Interviewer: The starting design is an antibody Fv against a Sel1 repeat family protein from Morganella.

Target: MQNIELLNIKAIQGETNAQFLLGTLYLTGRYGVKKDIEKGKYYLRIAAGKGDSDAKRFLALQYYNEKDYIEFLTLFYEYCRDIIEQSAE

Starting design: VH: EVQLVESGGGLVQPGRSLRLSCTTSGFTFSNYEMSWFRQAPGKGLEWVGFIQNSYLSYTAEYAAFVKGRFTISRDDSRSIAYLQMTSLKPEDTAVYYCSRENFKFFYYDYWGQGTLVTVSS VL: DILMTQTPLSLSVTPGQPASISCKSSQSLNKGDPFIYLYWYLQKPGQSPQLLIYEASYRFSGVPERFSGSGSGTDFTLKIRRVEAEDVGVYYCMQDLNNRPTFGQGTKVEIK

This is the structural model for those sequences.
Amino acid sequence: MQNIELLNIKAIQGETNAQFLLGTLYLTGRYGVKKDIEKGKYYLRIAAGKGDSDAKRFLALQYYNEKDYIEFLTLFYEYCRDIIEQSAE
Amino acid sequence: EVQLVESGGGLVQPGRSLRLSCTTSGFTFSNYEMSWFRQAPGKGLEWVGFIQNSYLSYTAEYAAFVKGRFTISRDDSRSIAYLQMTSLKPEDTAVYYCSRENFKFFYYDYWGQGTLVTVSS
Amino acid sequence: DILMTQTPLSLSVTPGQPASISCKSSQSLNKGDPFIYLYWYLQKPGQSPQLLIYEASYRFSGVPERFSGSGSGTDFTLKIRRVEAEDVGVYYCMQDLNNRPTFGQGTKVEIK
Repeated sequence: MQNIELLNIKAIQGETNAQFLLGTLYLTGRYGVKKDIEKGKYYLRIAAGKGDSDAKRFLALQYYNEKDYIEFLTLFYEYCRDIIEQSAE
Repeated sequence: EVQLVESGGGLVQPGRSLRLSCTTSGFTFSNYEMSWFRQAPGKGLEWVGFIQNSYLSYTAEYAAFVKGRFTISRDDSRSIAYLQMTSLKPEDTAVYYCSRENFKFFYYDYWGQGTLVTVSS
Repeated sequence: DILMTQTPLSLSVTPGQPASISCKSSQSLNKGDPFIYLYWYLQKPGQSPQLLIYEASYRFSGVPERFSGSGSGTDFTLKIRRVEAEDVGVYYCMQDLNNRPTFGQGTKVEIK
């Protein structure tokens, strides 16, 4: 079992990269983290709300897999808008 | 731009030790897991091991063939990863590569040019 | 560890013709999440490996559209629609299901 105590602390303290990684690990179960879809979505929502475009993409893909198409379309639109804005720079 | 440069390879006798370095630049090193791979002359690619970033407590894992002979470490303040090899065998002869794993997509996107280690009498 | 088997091990292709490489894993590379833990790399002569395809079918940034990946479970395919001289090298599939990557034997692609 992977020790994620420090990751949890940093995610609770509001570090966006920590929130993204923790959300992804709960979603996927990588590095020996016990899979927990709801915790994964919780942390990915926080990272997405802070403007992390990759978190929007992953969360959208998860909602699509769950057939929650309204949530999928909302996040996918935001993700696409982010990509367009990043390309214009 | 992202750069990774391996160094420290050379000719060593069986049973000896060697430390390889992976010097990096162009990215926030502390956010990335670092892996070592190797490729024996004329052969395919083989994973050696990784070391996690600080979020995952720098945990290291190794391929089965390592059997405690190699240790991976990192110095985040200098953006360097290390591969300490001990009890070297002729079958450890290979070009050694370092690579970073993208923490968002779990792929090895950038690789160094490699450093040759030759283990021979 | 997961065994990766590539076929063929060697391909000789006339420029402009298609090429196809098969990769089979000893166990499924899907875990019920949105990821498929299958990757394709190209190692050009004298160079280090470069990422071509991730998640079985997504092209890495800058990879030409003539490259496509497909497959799921244990059976995966890399296709080059029209082979060019710069595509010469050894192609490897790699799995990373449980954070212990393993590679196929490689497929050497040459221009005839």

How does it sit?

Designer: Every structure and outcome here comes from a prediction model and its scoring of the interface, with nothing measured at the bench. Numbering is sequential along each chain; HC and LC mark the binder's heavy and light chains, and unmarked residues are the target's.

Both chains surround the loop residues R30 and Y31. HC Y55 and HC L56 lie against the target's N-terminal region, HC K104 reaches D52 and D54, and the first LC loop rests on the helical residues T28, F58 and L61. Each candidate is compared with the template, the best design so far.

Interviewer: What about HC S to V at position 54 with HC K to F at position 104?

Designer: That ranks far worse. HC position 54 only grazes L6 either way. HC F104 keeps the lysine's packing against F20 and D54 but cannot form its salt bridges to D52 and D54. Losing the positive charge beside two acids is the likely cost, though neither mutation is isolated.

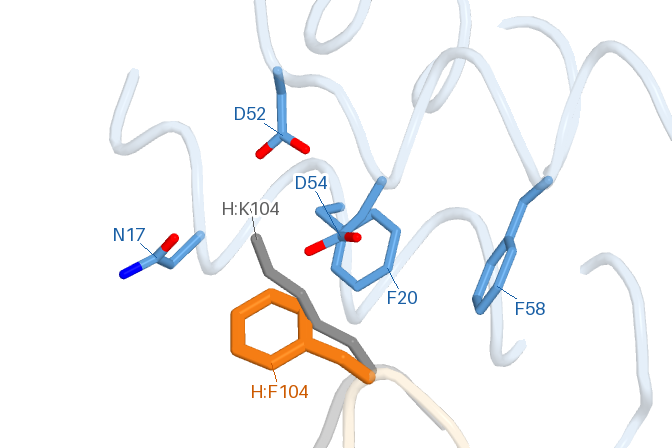
HC K to F at position 104 near F20, D52 and D54, with the old side chain gray, the new one orange and target residues blue. Each close-up shows one of several predicted models, with close polar atoms joined by dashes; the text follows the consensus of the predictions, so the two can differ.

Interviewer: And HC L to S at position 56 with LC K to A at position 31?

Designer: The modelled interface deteriorates. HC L56 lies against Q2, L25 and Y31, with a backbone hydrogen bond to Q2, whereas the small, polar serine only brushes N3 and Y31. LC A31 keeps the backbone hydrogen bond to K35, so suspicion falls on the missing leucine.

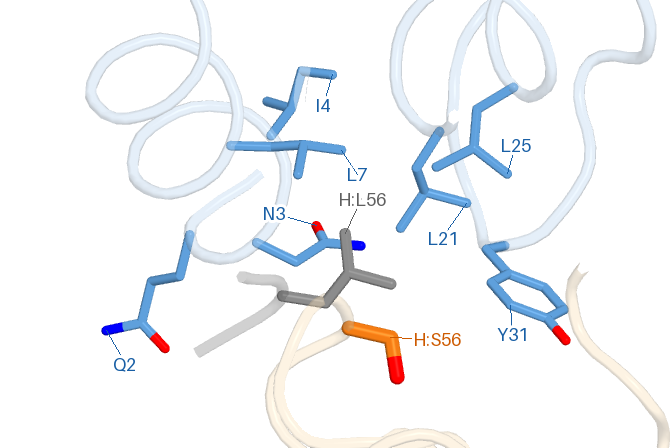
HC L to S at position 56, with Q2, N3, L25 and Y31.

Interviewer: How does HC L to Q at position 56 fare with LC Y to P at position 58?

Designer: It is far inferior by the score. Glutamine retains only the leucine's packing against Y31, and hydrogen bonds from HC neighbours to Q2, E15 and Y31 disappear. Proline gives up a marginal contact with R57 and might also distort its own loop, so either mutation could contribute.

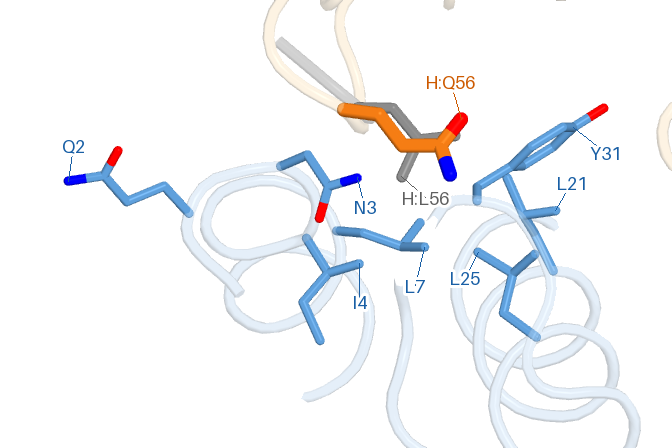
HC L to Q at position 56, with Q2, L25 and Y31.

Interviewer: What follows from HC F to P at position 50 and LC P to L at position 34?

Designer: The ranking is about the same. HC position 50 loses its contact with Y31, while LC L34 reaches beyond L61 to Q62 and N65. A loss and a gain may cancel, or both may matter little. The starting design remains the template.

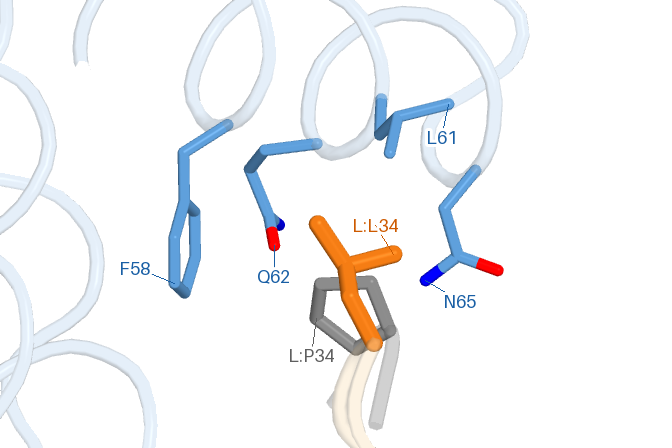
LC P to L at position 34, with L61, Q62 and N65.

Interviewer: What about HC Y to V at position 55 with LC G to R at position 32?

Designer: It ranks far worse, and the model cannot place the binder reliably, so the new contacts are unknown. In the template, HC Y55 nestles against L7, K10 and A18 and hydrogen-bonds to E15, while LC G32 hardly meets K35. Valine lacks the tyrosine's reach and hydroxyl, but replacing a flexible glycine could also hurt.

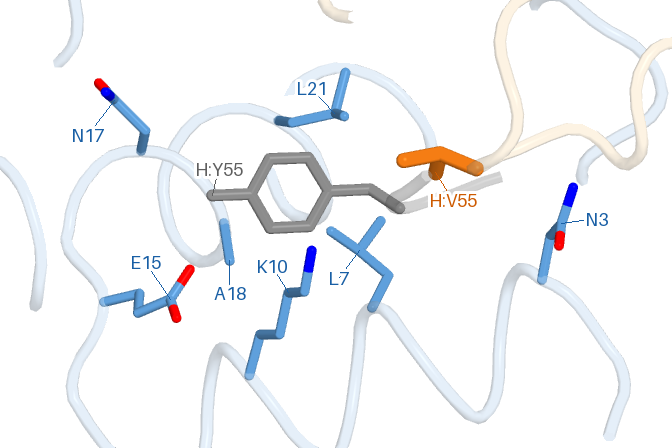
HC Y to V at position 55, with L7, K10, E15 and A18.

Interviewer: And HC L to Y at position 56 with LC N to F at position 99?

Designer: The modelled interface deteriorates sharply. HC Y56 still meets L25 and Y31 and adds L7, but loses the backbone bond to Q2. LC F99 lies against R30 and Y31 without the asparagine's hydrogen bond to the Y31 backbone. HC K104 also loses its bridge to D52. The added rings apparently cannot replace those polar contacts.

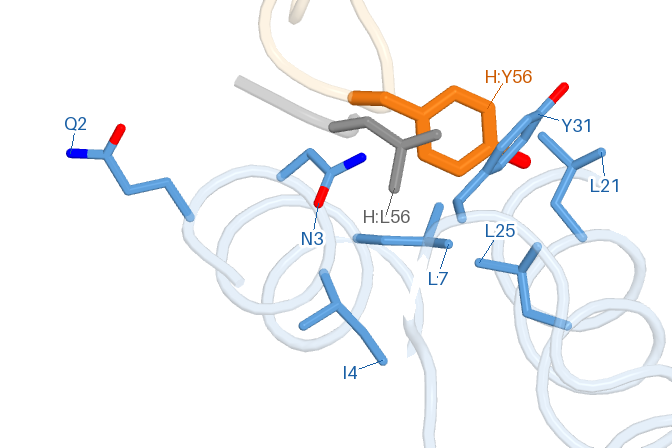
HC L to Y at position 56, with Q2, L7, L25 and Y31.

Interviewer: Suppose HC F to E at position 103 comes with LC G to P at position 32 and LC F to E at position 35?

Designer: That candidate ranks worse. HC E103 leaves N17 and only skims F20 and T24, LC E35 keeps T28 but loses F58, and LC P32 makes no lasting contact. Neither glutamate finds a salt bridge, so unpaired charges near a largely nonpolar surface may be the problem.

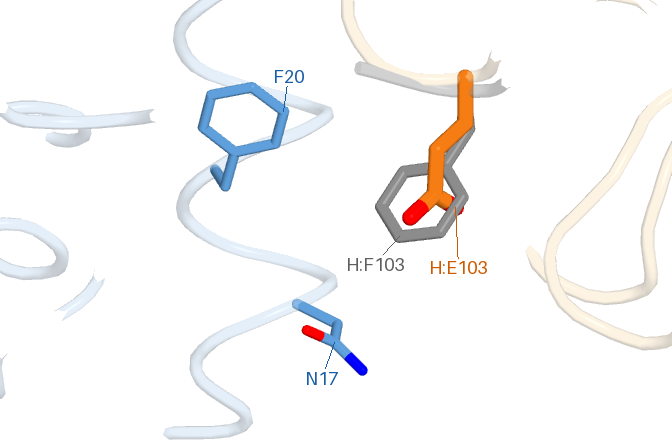
HC F to E at position 103, with N17 and F20.

Interviewer: How about HC F to T at position 105 and LC F to Y at position 35?

Designer: They leave the score about level. Threonine gives up the ring's packing against D54 and F58, and LC Y35 keeps F58 but loses T28. HC F106 now meets F58 as well, which may compensate. Neither mutation is kept.

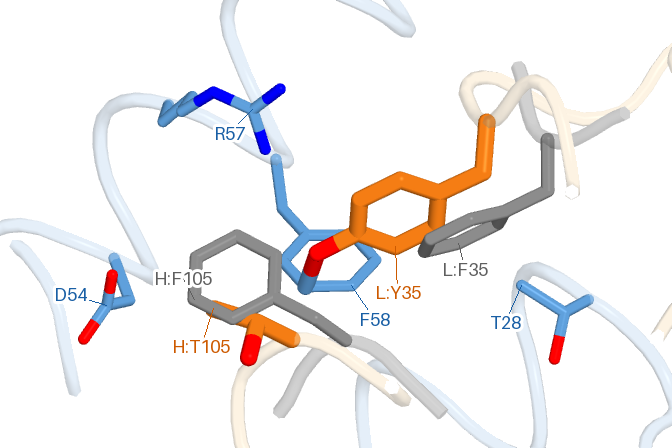
LC F to Y at position 35 and HC F to T at position 105, with T28, D54 and F58.

Interviewer: What of HC S to P at position 54 with LC D to F at position 96?

Designer: It ranks about the same, so the template stands. Proline, like serine, only grazes L6. LC F96 keeps the backbone hydrogen bond to R30, but that arginine loses its salt bridges from both LC position 96 and HC E101. They seem dispensable here, perhaps offset by new HC contacts with Y31 and R57.

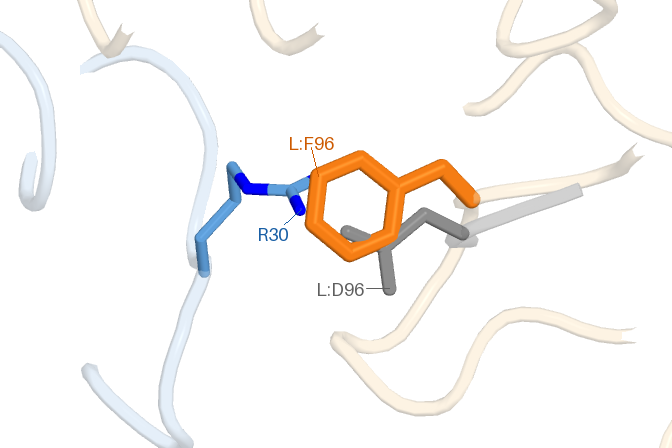
LC D to F at position 96, with R30.

Interviewer: And HC E to M at position 101 with HC K to R at position 104?

Designer: The modelled interface improves, and both mutations enter the template. HC R104 preserves the lysine's packing and its bridges to D52 and D54, adding a hydrogen bond to N17 and a backbone one to R57. HC M101 surrenders the glutamate's bonds to R30 and Y31, while HC E33 and HC F103 settle against Y31. Arginine's broad, hydrogen-bonding head plausibly suits the acidic patch, but the gain belongs to the pair.

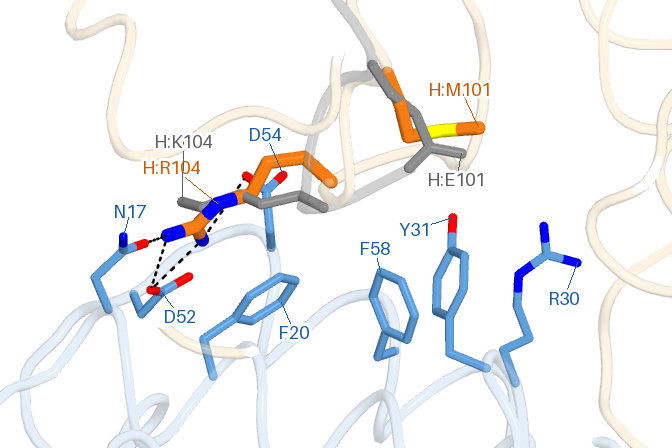
HC K to R at position 104 and HC E to M at position 101, with N17, R30, Y31, D52 and D54.

Interviewer: What happens with HC S to N at position 57, HC T to F at position 59 and LC F to H at position 35?

Designer: The ranking hardly moves, and none is carried forward. HC N57 loses the serine's hydrogen bond to the N3 backbone, HC F59 touches Q2 without the threonine's hydrogen bond, and LC H35 leaves T28 and only brushes F58. LC P34 picks up F58, but the contacts don't fully explain this tolerance.

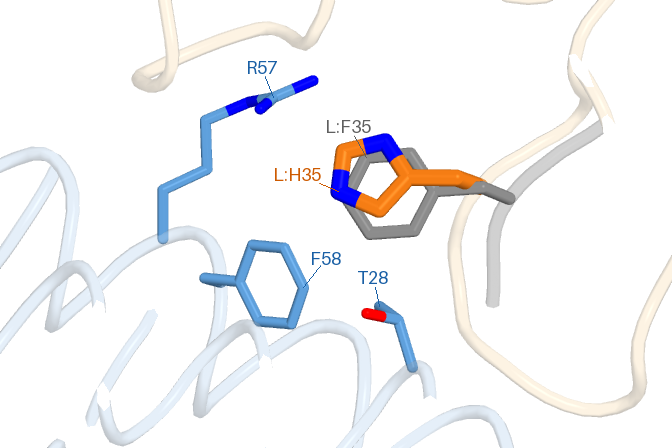
LC F to H at position 35, with T28, R57 and F58.

Interviewer: And LC F to N at position 35 with LC Y to F at position 37?

Designer: That is roughly equal by the score, leaving the template unchanged. LC N35 holds T28 but releases F58. LC F37 lies against R30 as the tyrosine does, suggesting that this contact needs no hydroxyl.

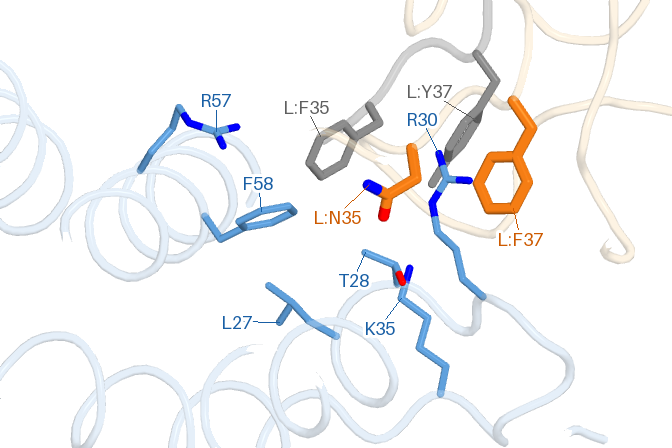
LC F to N at position 35 and LC Y to F at position 37, with T28, R30 and F58.

Interviewer: How does HC S to F at position 54 do with HC L to A at position 56?

Designer: It is inferior by the score. HC F54 gains packing against L6 and K10, but alanine loses the leucine's contact with L25, and HC S57 loses its bond to N3. Shortening the leucine is a plausible cause, although the phenylalanine may share the blame.

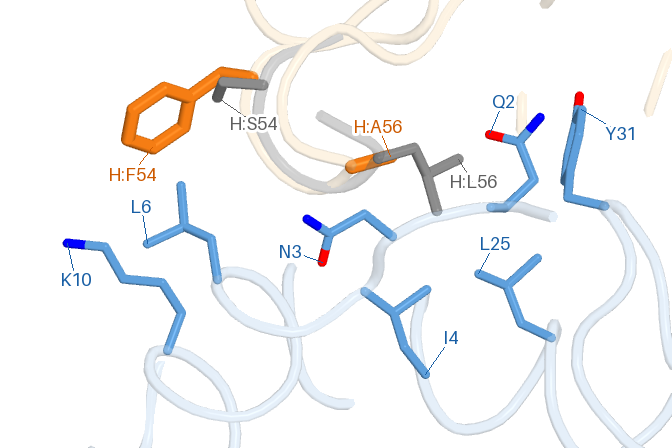
HC L to A at position 56 and HC S to F at position 54, with N3, L6, K10 and L25.

Interviewer: What if HC S to F at position 54 comes with HC E to I at position 33?

Designer: This ranks worse. The phenylalanine rests on L6, and isoleucine still touches Y31 but cannot make the glutamate's hydrogen bond to it. That bond may matter, yet both candidates carrying HC F54 fall behind, so the bulky ring remains suspect too.

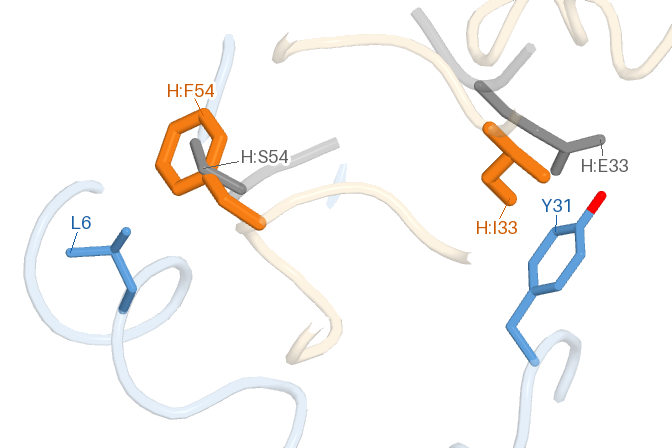
HC E to I at position 33 and HC S to F at position 54, with L6 and Y31.

Interviewer: What about LC Y to W at position 37 and LC N to G at position 99?

Designer: The candidate is superior by the score and becomes the template. Tryptophan's larger ring covers T28 as well as R30. Glycine gives up the asparagine's hydrogen bond to R30 and packing against Y31, while HC Y55 gains a backbone-to-backbone bond with L7. The broader ring, the room left by glycine, or both may let the binder seat better.

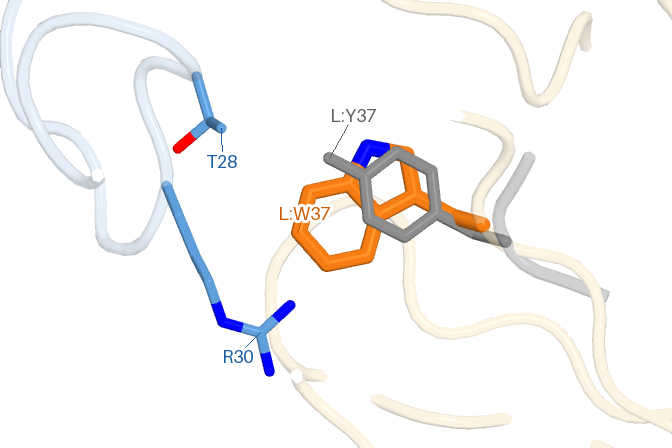
LC Y to W at position 37, with T28 and R30.

Interviewer: And HC T to I at position 59 with LC G to H at position 99?

Designer: The modelled interface deteriorates. HC position 59 shifts from Q2 to N3, and histidine presses against R30 and Y31, which glycine scarcely reaches. Meanwhile HC F50 loses Y31, HC L56 loses I4, and HC E61 loses a hydrogen bond to Q2. The added bulk may be displacing neighbours.

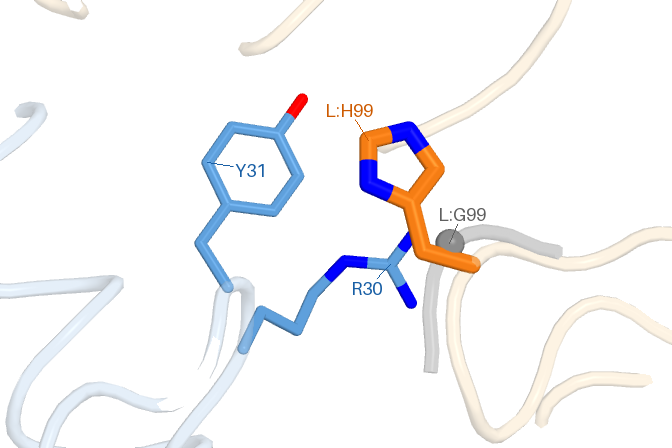
LC G to H at position 99, with R30 and Y31.

Interviewer: What comes of HC S to E at position 54, LC D to Q at position 33 and LC Y to N at position 58?

Designer: It ranks better, and all three are kept. HC E54 rests against L6, which serine only grazes. LC Q33 trades a backbone bond to N65 for packing against T28 and a hydrogen bond to its backbone, a role that suits a longer, neutral amide. LC N58 drops a faint contact with L61, which LC F35 now meets. Their separate contributions are unknown.

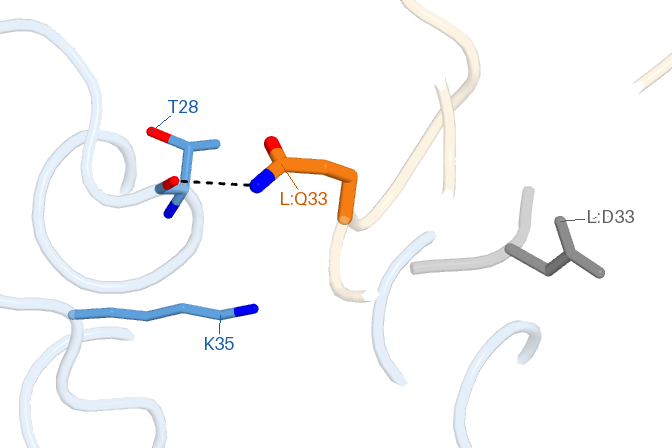
LC D to Q at position 33, with T28 and K35 and the old binder laid onto the new pose.

Interviewer: Which design is best overall?

Designer: That one, which ranks far better than the start and has a confidently predicted interface. It carries HC E54, HC M101, HC R104, LC Q33, LC W37, LC N58 and LC G99.

Final design: VH: EVQLVESGGGLVQPGRSLRLSCTTSGFTFSNYEMSWFRQAPGKGLEWVGFIQNEYLSYTAEYAAFVKGRFTISRDDSRSIAYLQMTSLKPEDTAVYYCSRMNFRFFYYDYWGQGTLVTVSS VL: DILMTQTPLSLSVTPGQPASISCKSSQSLNKGQPFIWLYWYLQKPGQSPQLLIYEASNRFSGVPERFSGSGSGTDFTLKIRRVEAEDVGVYYCMQDLNGRPTFGQGTKVEIK

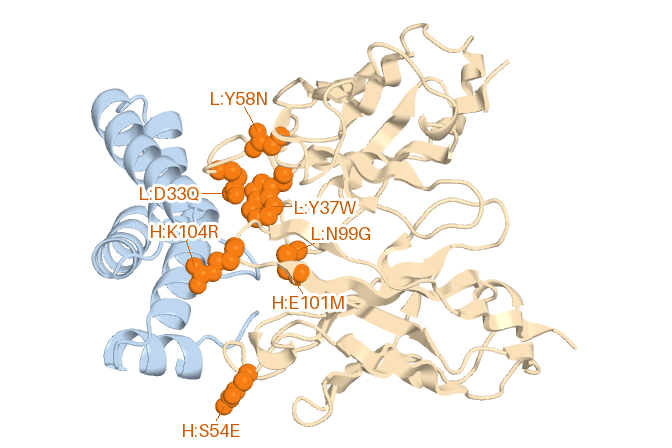
The whole final complex, with the target pale blue, the binder pale orange and side chains that differ from the start as orange spheres.

Interviewer: So what does this target want from a binder?

Designer: The mutations come in groups, so each preference is an inference. The predictions favor a positive side chain at HC position 104 facing D52 and D54, with arginine in the best design. They favor tyrosine at HC position 55 against L7, K10 and E15, and leucine at HC position 56 beside L25. Around T28, R30 and Y31, they favor a broad aromatic at LC position 37 paired with glycine at LC position 99, plus hydrogen-bonding side chains at position 33 of both chains.

Salt bridges to R30 appear negotiable, as do the rings at HC position 105 and LC position 35. The predictions argue against removing the charge at HC position 104, replacing HC Y55 or HC L56, putting rings at HC position 54 or LC position 99, and placing unpaired acids near F20 and F58.